# Fitting a nanobody to a halobacterial PaaI family thioesterase

The starting design is a nanobody that rests its three binding loops, the CDRs, on acidic strands and loops of a PaaI family thioesterase from Halobacteria.

Target sequence: MDAEDAWVPYYDLLGIDIETVADGYAAGRMAVTEQHSAAPGTEVAHGGAVASLADSVGYWAVSSANGGGLTPTVDLRLDYLAPGTDDLVGEAEVVRNGTSVGTVDVLVEREGDGETVALGRGTFKTGGSDTRGAWGGE

Starting nanobody: QWQLVESGGGLVQAGGSLRLSCTASGFPFSRLKLGWYRQTAGNEREWVAFIRPSGRTNYADSVKGRFTISRDNAKNTVYLQMNSLKPEDTAVYYCAAQSISSREPSWGQGTPVTVSS

Predicted structure:
């Protein structure tokens, strides 16, 4: 699978770029700007922006293990360990790819020094890959 | 059963070059963050460079522009090309490997590098 195909309109809003998608693994980055900021006049990424990067790499990791099908998020649990004071890199790796649910480990780091900003686990729906609207969409 | 084996260390004059290698066994190598650390006597290990499964790299400020980390997943090997070496680069260099889920890296035995003035 080509990482250029790993795109949704939300990524343009947040400056998310998925750089690698292969075999139950995905990696991406988010250029952190003042628009991501948790406080006026800073470029410290809001926890929601961090979670968006984590969710994005988790999704594509599971999707890549499921033929590129739709694998919507069921659950995402993150421990926030350090401030996102730099551009961020995210990585996800599938731990279990079940017939109904896939699980991933996710990690978000500061790009410059590699400090862990967040780590956790995501759960994604599998087994419905031949339906376009796994969440009931059209 | 996990092993990391460094090689390529030695004595070199300032301004010279060395290439360190680290071969991994017992790991799912392509999914690992790989790195090099170094340590002088009486000090903590300091990070030198990392390379992620994506191929993205990071370097400590003290080595930027002089050192290059790379990986060859087919050979389960990570490299550190060290150019324009300075006496302050003298240290024992350690290979490190870490999965996304691991709290701590796995370490190699270290390979000593001495840069003479």
């Amino acid at each position: 699978m080509d990482a250029e195909d790993a795109w949704v309109p939300y990524y343009d809003l947040l400056g998310i770029d998925i750089e690698t998608v292969a075999d139950g693994y995905a990696a991406g980055r988010m250029a952190v700007t003042e628009q991501h900021s948790a406080a006026p006049g800073t470029e410290v990424a809001h926890g929601g922006a961090v979670a968006s990067l984590a969710d994005s790499v988790g999704y594509w990791a599971v999707s890549s293990a499921n033929g590129g099908g739709l694998t919507p998020t069921v659950d995402l649990r993150l421990d926030y360990l350090a401030p996102g004071t730099d551009d961020l890199v995210g990585e996800a790796e599938v731990v279990r790819n079940g017939t109904s649910v896939g699980t991933v480990d996710v990690l978000v780091e500061r790009e410059g020094d590699g400090e862990t900003v967040a780590l956790g686990r995501g759960t994604f729906k599998t087994g419905g890959s031949d339906t376009r609207g796994a969440w009931g969409g059209e | 059963q996990w092993q990391l084996v460094e090689s390529g260390g030695g004595l070199v004059q300032a301004g010279g070059s060395l290439r360190l290698s680290c071969t991994a066994s017992g790991f799912p190598f392509s999914r690992l963050k790989l790195g090099w650390y170094r340590q002088t006597a009486g000090n903590e290990r300091e990070w030198v460079a990392f390379i992620r499964p994506s191929g993205r790299t990071n370097y400590a400020d003290s080595v930027k522009g002089r050192f290059t980390i790379s990986r060859d997943n087919a050979k389960n090997t990570v490299y550190l090309q060290m150019n324009s070496l300075k006496p302050e680069d003298t240290a024992v260099y350690y290979c490190a490997a870490q999965s996304i889920s691991s709290r701590e890296p796995s370490w190699g035995q270290g390979t000593p590098v001495t840069v003479s003035s």

Residues are numbered sequentially along each chain, not by an antibody scheme. The binder's R31, K33, R52 and R56 form salt bridges with target glutamates, while its P53 and I100 lie against the target's Y25. All structures and effects on binding described here are computed predictions, not laboratory measurements.

## CDR contacts with the target's strands

The binder's R52 lies against target V89 and forms salt bridges with E91 and E109. What happens when R52G removes its side chain?

The change is predicted to be very damaging, and the candidate has no reliable modelled placement. Glycine offers neither charge nor packing surface, which probably explains the loss.

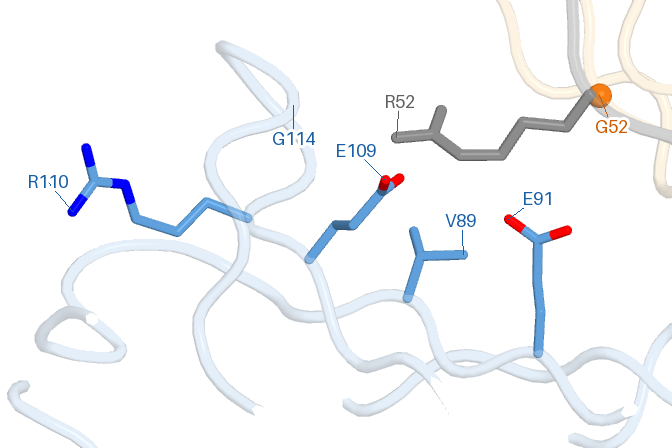
R52G near target V89, E91 and E109, with the old side chain gray, the new residue orange and target residues blue. Only one of the repeated predictions is pictured each time, with dashes for its possible hydrogen bonds; a bond that most other predictions lack is treated as absent in the text.

Binder R31 pairs with target E93 and hydrogen-bonds to the D23 backbone, while binder I100 touches target Y25, E91, A92, E93 and D105. How do R31S and I100L fare together?

They are expected to hurt badly, leaving no dependable picture of the complex. Serine gives up the charge and leucine branches differently from isoleucine, so either could be responsible.

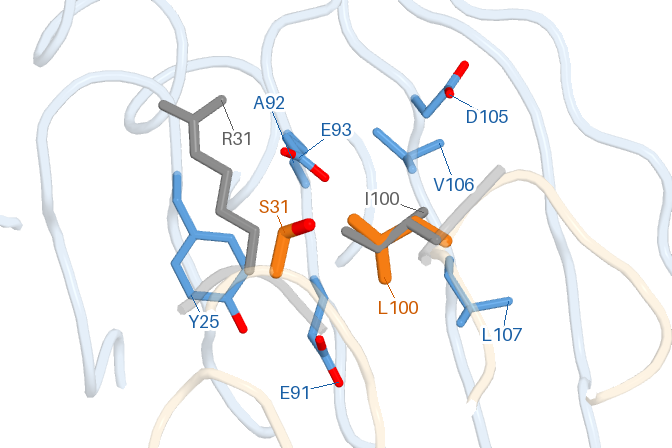
R31S and I100L, with target residues including Y25, E91, E93 and D105.

In CDR2, P53 rests on target Y25, and its neighbour S54 grazes target T20, Y25 and A27. What follows from P53K with S54L?

This pair is predicted to be very harmful, and where the nanobody would sit is uncertain. Larger side chains may crowd the strands, or the loop may need proline's rigidity.

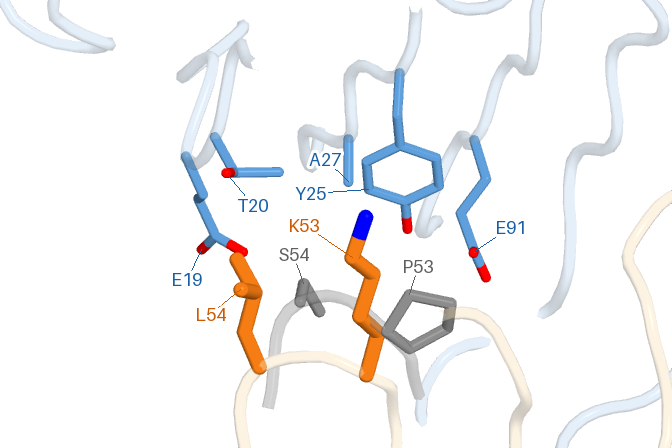
P53K and S54L beside target T20, Y25 and A27.

R52K keeps a positive charge where the binder meets target V89, E91 and E109, and P53L keeps a nonpolar group by target Y25. How does the combination compare with the start?

It is expected to hurt greatly, with no convincing bound arrangement. Lysine cannot reproduce arginine's flat fan of hydrogen-bond donors, and leucine frees the backbone, but these possible costs cannot be separated.

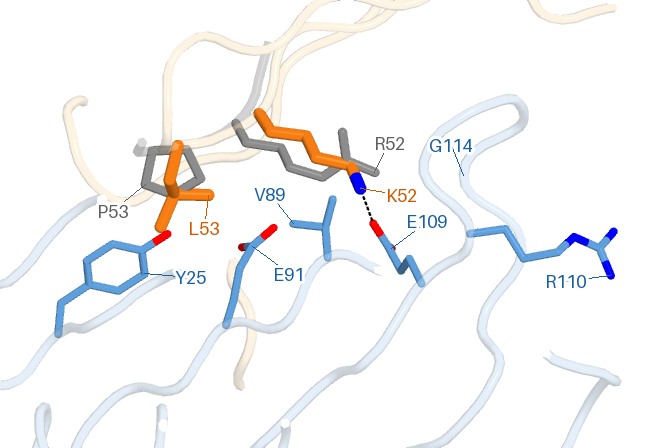
R52K and P53L near target Y25, V89, E91 and E109.

What does R31N do alone, replacing the binder arginine that reaches target E93 and the D23 backbone?

It is predicted to be harmful, and its contacts cannot be placed reliably. Asparagine can hydrogen-bond but is short and neutral, suggesting that reach or charge matters here. The starting nanobody remains the best design so far.

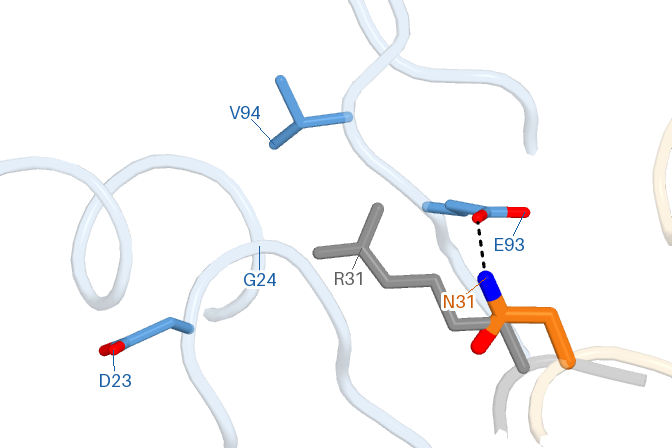
R31N beside target D23, G24 and E93.

## Loop positions beside the contact surface

The binder's T57 makes no lasting contact with the target, although its CDR2 neighbours do. What is the effect of T57P?

The change is expected to help and is carried forward. P57 also stays off the target, but binder R52 gains a hydrogen bond to the backbone of target R110. Proline may hold the loop in a shape that suits its neighbours.

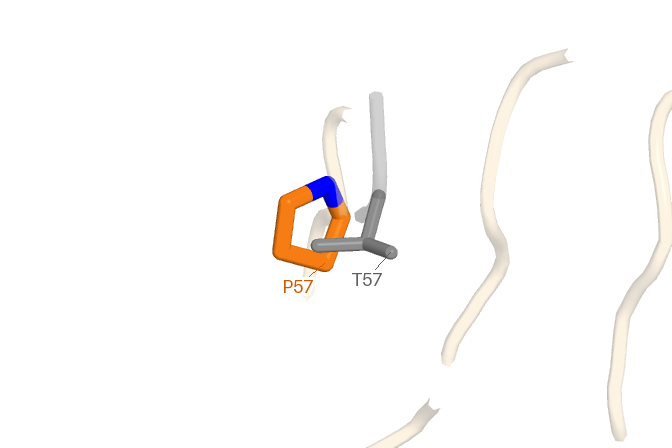
T57P, with no target residue close enough to be drawn.

In CDR3, S99 likewise lacks a steady target partner. How does adding a methyl group through S99T turn out?

This is predicted to be advantageous, so T99 joins P57 in the best design so far. T99 has no regular contact either, yet binder R103 now leans on target L119. The branched threonine may influence how CDR3 lies.

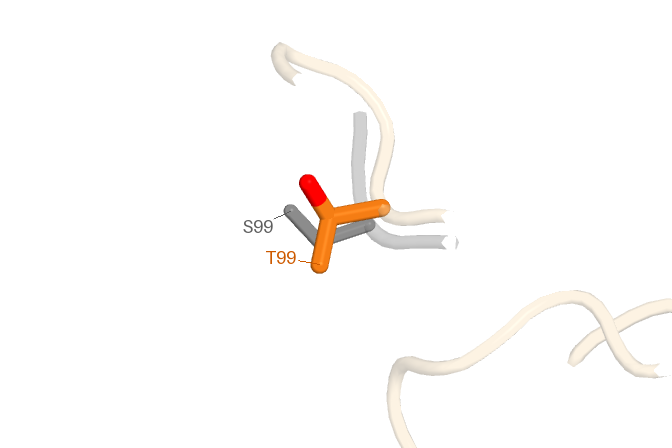
S99T, with no target residue near enough to show.

## CDR2 and CDR3 around the acidic loop

Binder R52 now touches target V89 and E111, pairs with E109 and hydrogen-bonds to the R110 and E111 backbones. Binder S101 only brushes target D105. What comes of R52M with S101K?

The pair is predicted to be severely damaging, and no trustworthy placement emerges. Methionine is long but cannot supply arginine's polar interactions. That is a plausible cause, though K101 may contribute.

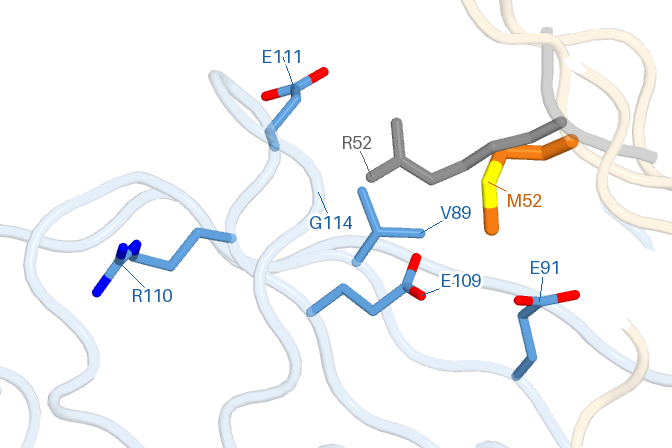
R52M among target V89, E109, R110 and E111.

Binder R56 pairs with target E19 and E111 but lies near the positive R29, while binder R52 pairs with target E109. What if R52E and R56E reverse both charges?

The reversal is expected to hurt severely, leaving the binding position unresolved. Any attraction to target R29 is probably outweighed by placing carboxylates among the target's glutamates.

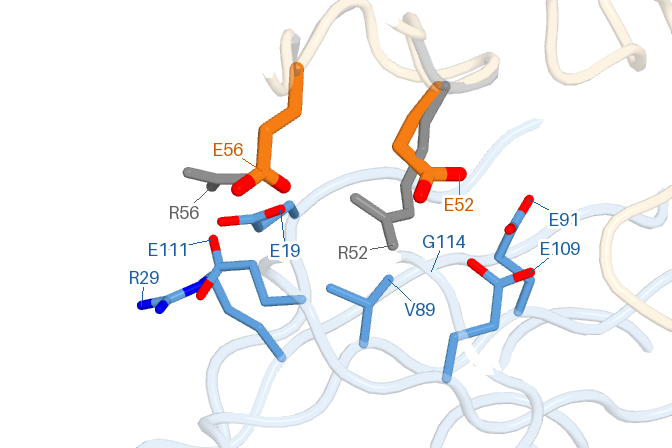
R52E and R56E laid onto the earlier design's pose, near target E19, R29, E109 and E111.

Binder F50 lies against target D113 and G114, and binder R103 hydrogen-bonds to target T116 and touches L119. How do F50Y and R103K perform?

Although each keeps its chemical class, together they are predicted to be very harmful. With no reliable complex to inspect, this candidate cannot show whether the added hydroxyl or the shorter cation matters more.

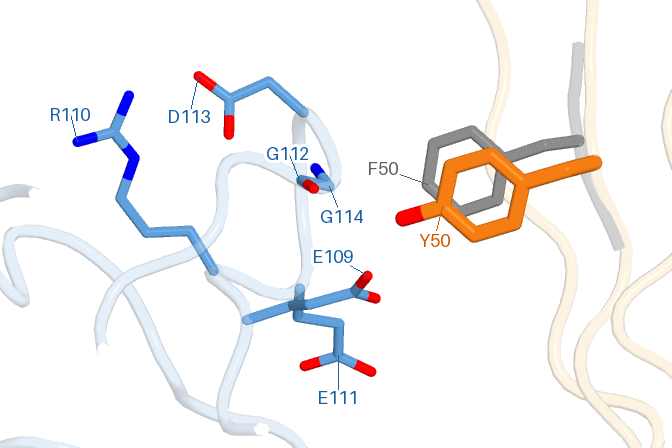
F50Y beside the target stretch from E109 to G114.

The binder's N58 hydrogen-bonds to the backbone of target E111 and rests on G112, whereas binder P105 has no consistent contact. What do N58G and P105L do together?

They are predicted to be helpful, and both are kept. G58 only skims target G112, L105 finds no steady partner, and binder R56 shifts its packing from target E111 to R29. Either loop might benefit from a freer backbone, but the contacts offer no clear explanation.

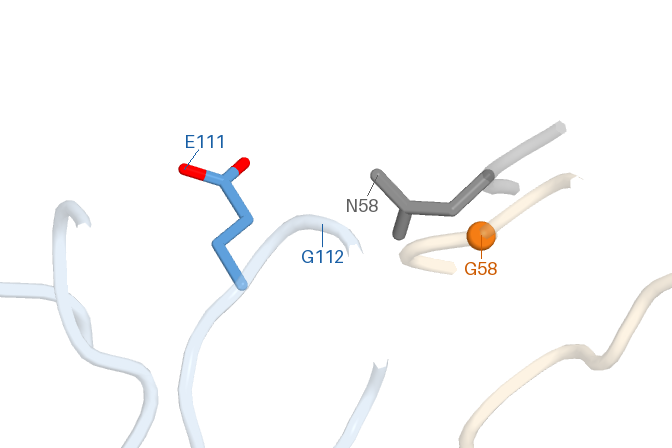
N58G next to target E111 and G112.

With those changes in place, binder F50 still sits on target D113 and G114. What does F50Y do by itself?

It is expected to hurt greatly. Y50 keeps that packing and adds hydrogen bonds to the target backbone at E111, G112 and G114. However, binder R52 loses its hold on target E111 while gaining a salt bridge to E91, and binder R31 leaves target Y25. The hydroxyl may compete with R52 for the loop, so new hydrogen bonds need not mean a net gain.

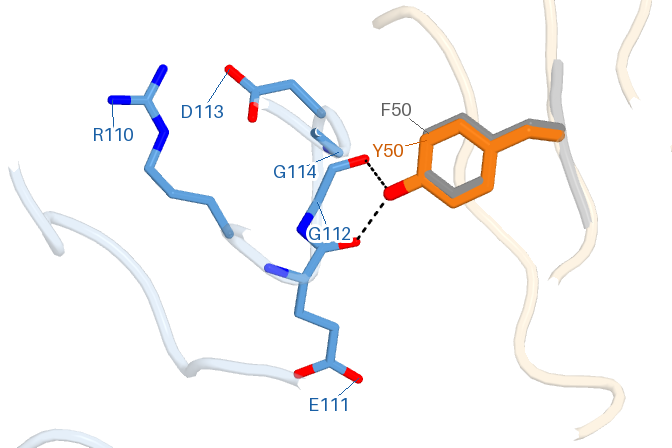
F50Y with target E111, G112, D113 and G114.

Binder G58 makes only glancing contact with target G112. What happens if G58N restores asparagine while L105 stays?

The reversion is predicted to be harmful, so glycine stays. N58 recovers its hydrogen bond to target E111 and its packing on G112, but binder W47, R52 and R56 lose packing on target D113, E111 and R29, respectively. This isolates a benefit of glycine, which may let the surrounding residues settle closer.

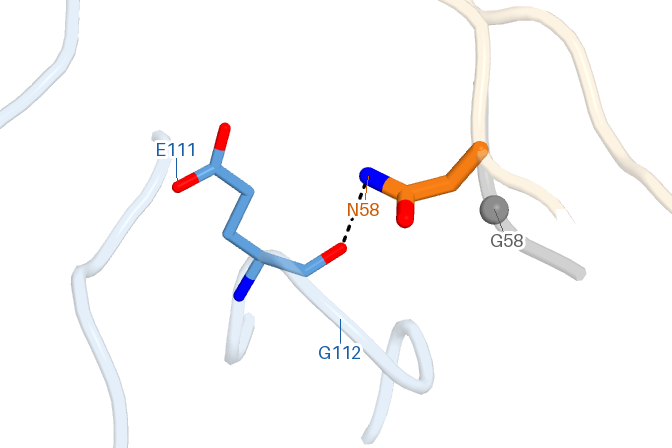
G58N next to target E111 and G112.

Binder R56 bridges to target E19 and E111 and leans on R29, while binder G58 skims target G112. How does R56G combined with G58P fare?

This candidate is predicted to be highly damaging. G56 has no stable contact, and although P58 presses on target G112, binder W47 and R52 lose their packing on target D113 and E111. Lost salt bridges and a stiffer backbone are both plausible causes.

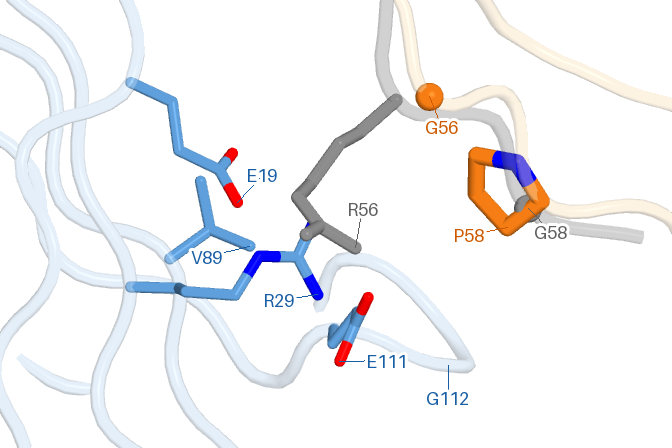
R56G and G58P near target E19, R29, E111 and G112.

## CDR3 against the strands

In the best design so far, I100 touches target Y25, E91, A92, E93, D105 and L107. What does the aromatic ring of I100Y bring?

The change is expected to hurt badly. Y100 hydrogen-bonds to the backbones of target E91, D105 and L107 and reaches V106, but leaves Y25. The ring may be too bulky, or burying its hydroxyl may cost more than those bonds return.

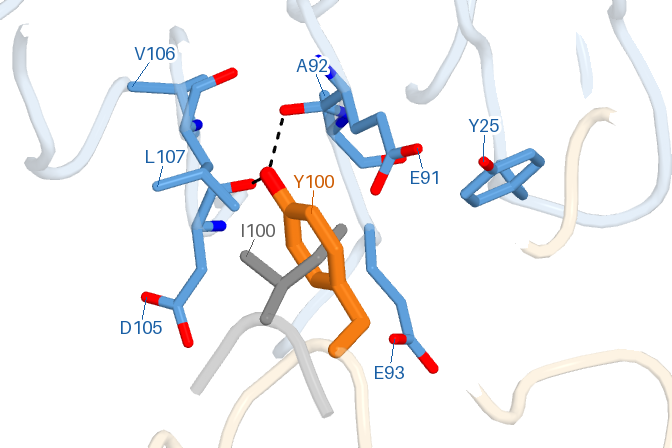
I100Y against target E91, E93, D105 and L107.

How does I100V fare, shortening the isoleucine on that same patch by one carbon?

It is predicted to be advantageous and is kept. V100 packs against target E91, E93, D105 and V106, giving up Y25, A92 and L107. A compact side chain that still branches next to the backbone may let CDR3 sit more comfortably.

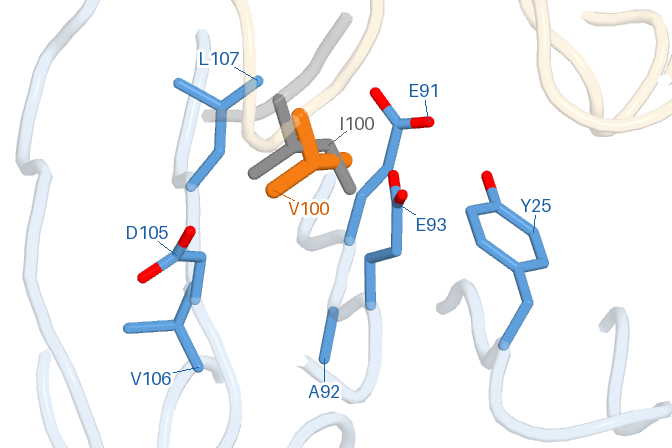
I100V against target E91, E93, D105 and V106.

## The interface as a whole

The best design overall carries T57P, N58G, S99T, I100V and P105L, which together are expected to help greatly relative to the start.

Final nanobody: QWQLVESGGGLVQAGGSLRLSCTASGFPFSRLKLGWYRQTAGNEREWVAFIRPSGRPGYADSVKGRFTISRDNAKNTVYLQMNSLKPEDTAVYYCAAQTVSSRELSWGQGTPVTVSS

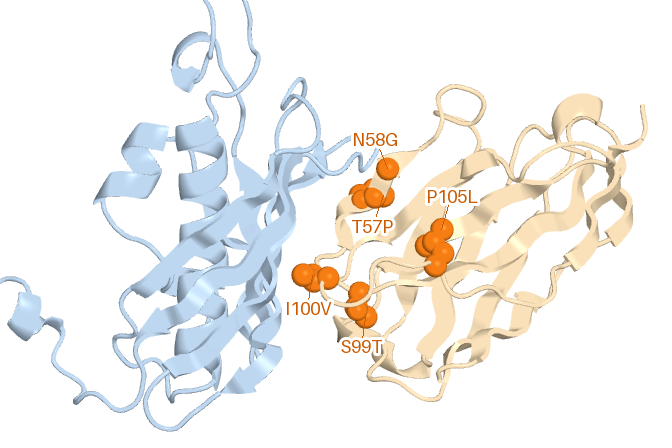
The final complex, with the target pale blue, the binder pale orange and side chains that differ from the start as orange spheres.

The predictions favor a binder that meets this acidic surface with long, positive side chains. Binder R31 pairs with target E93, binder R56 with target E19 and E111, and binder K33, R52 and R103 with target E109. R52 also grips the target backbone at R110 and E111, and every candidate replacing it fares far worse, though only the glycine change is tested alone.

Around these charges, the favored binder packs W47 and F50 on the target loop at D113, rests P53 on target Y25, and hydrogen-bonds S101 to target D105. Position 100 does best with a small, branched, nonpolar side chain. P57, G58 and T99 help with little or no direct contact, probably through loop shape, while the separate value of L105 is unknown.

The predictions argue against removing or reversing the interface's positive charges, against tyrosine at binder positions 50 or 100, and against asparagine at 58. Replacing P53 also looks risky, though it is only tried alongside other changes. On this surface, preserving the fit of neighbouring residues appears to matter more than adding hydrogen bonds.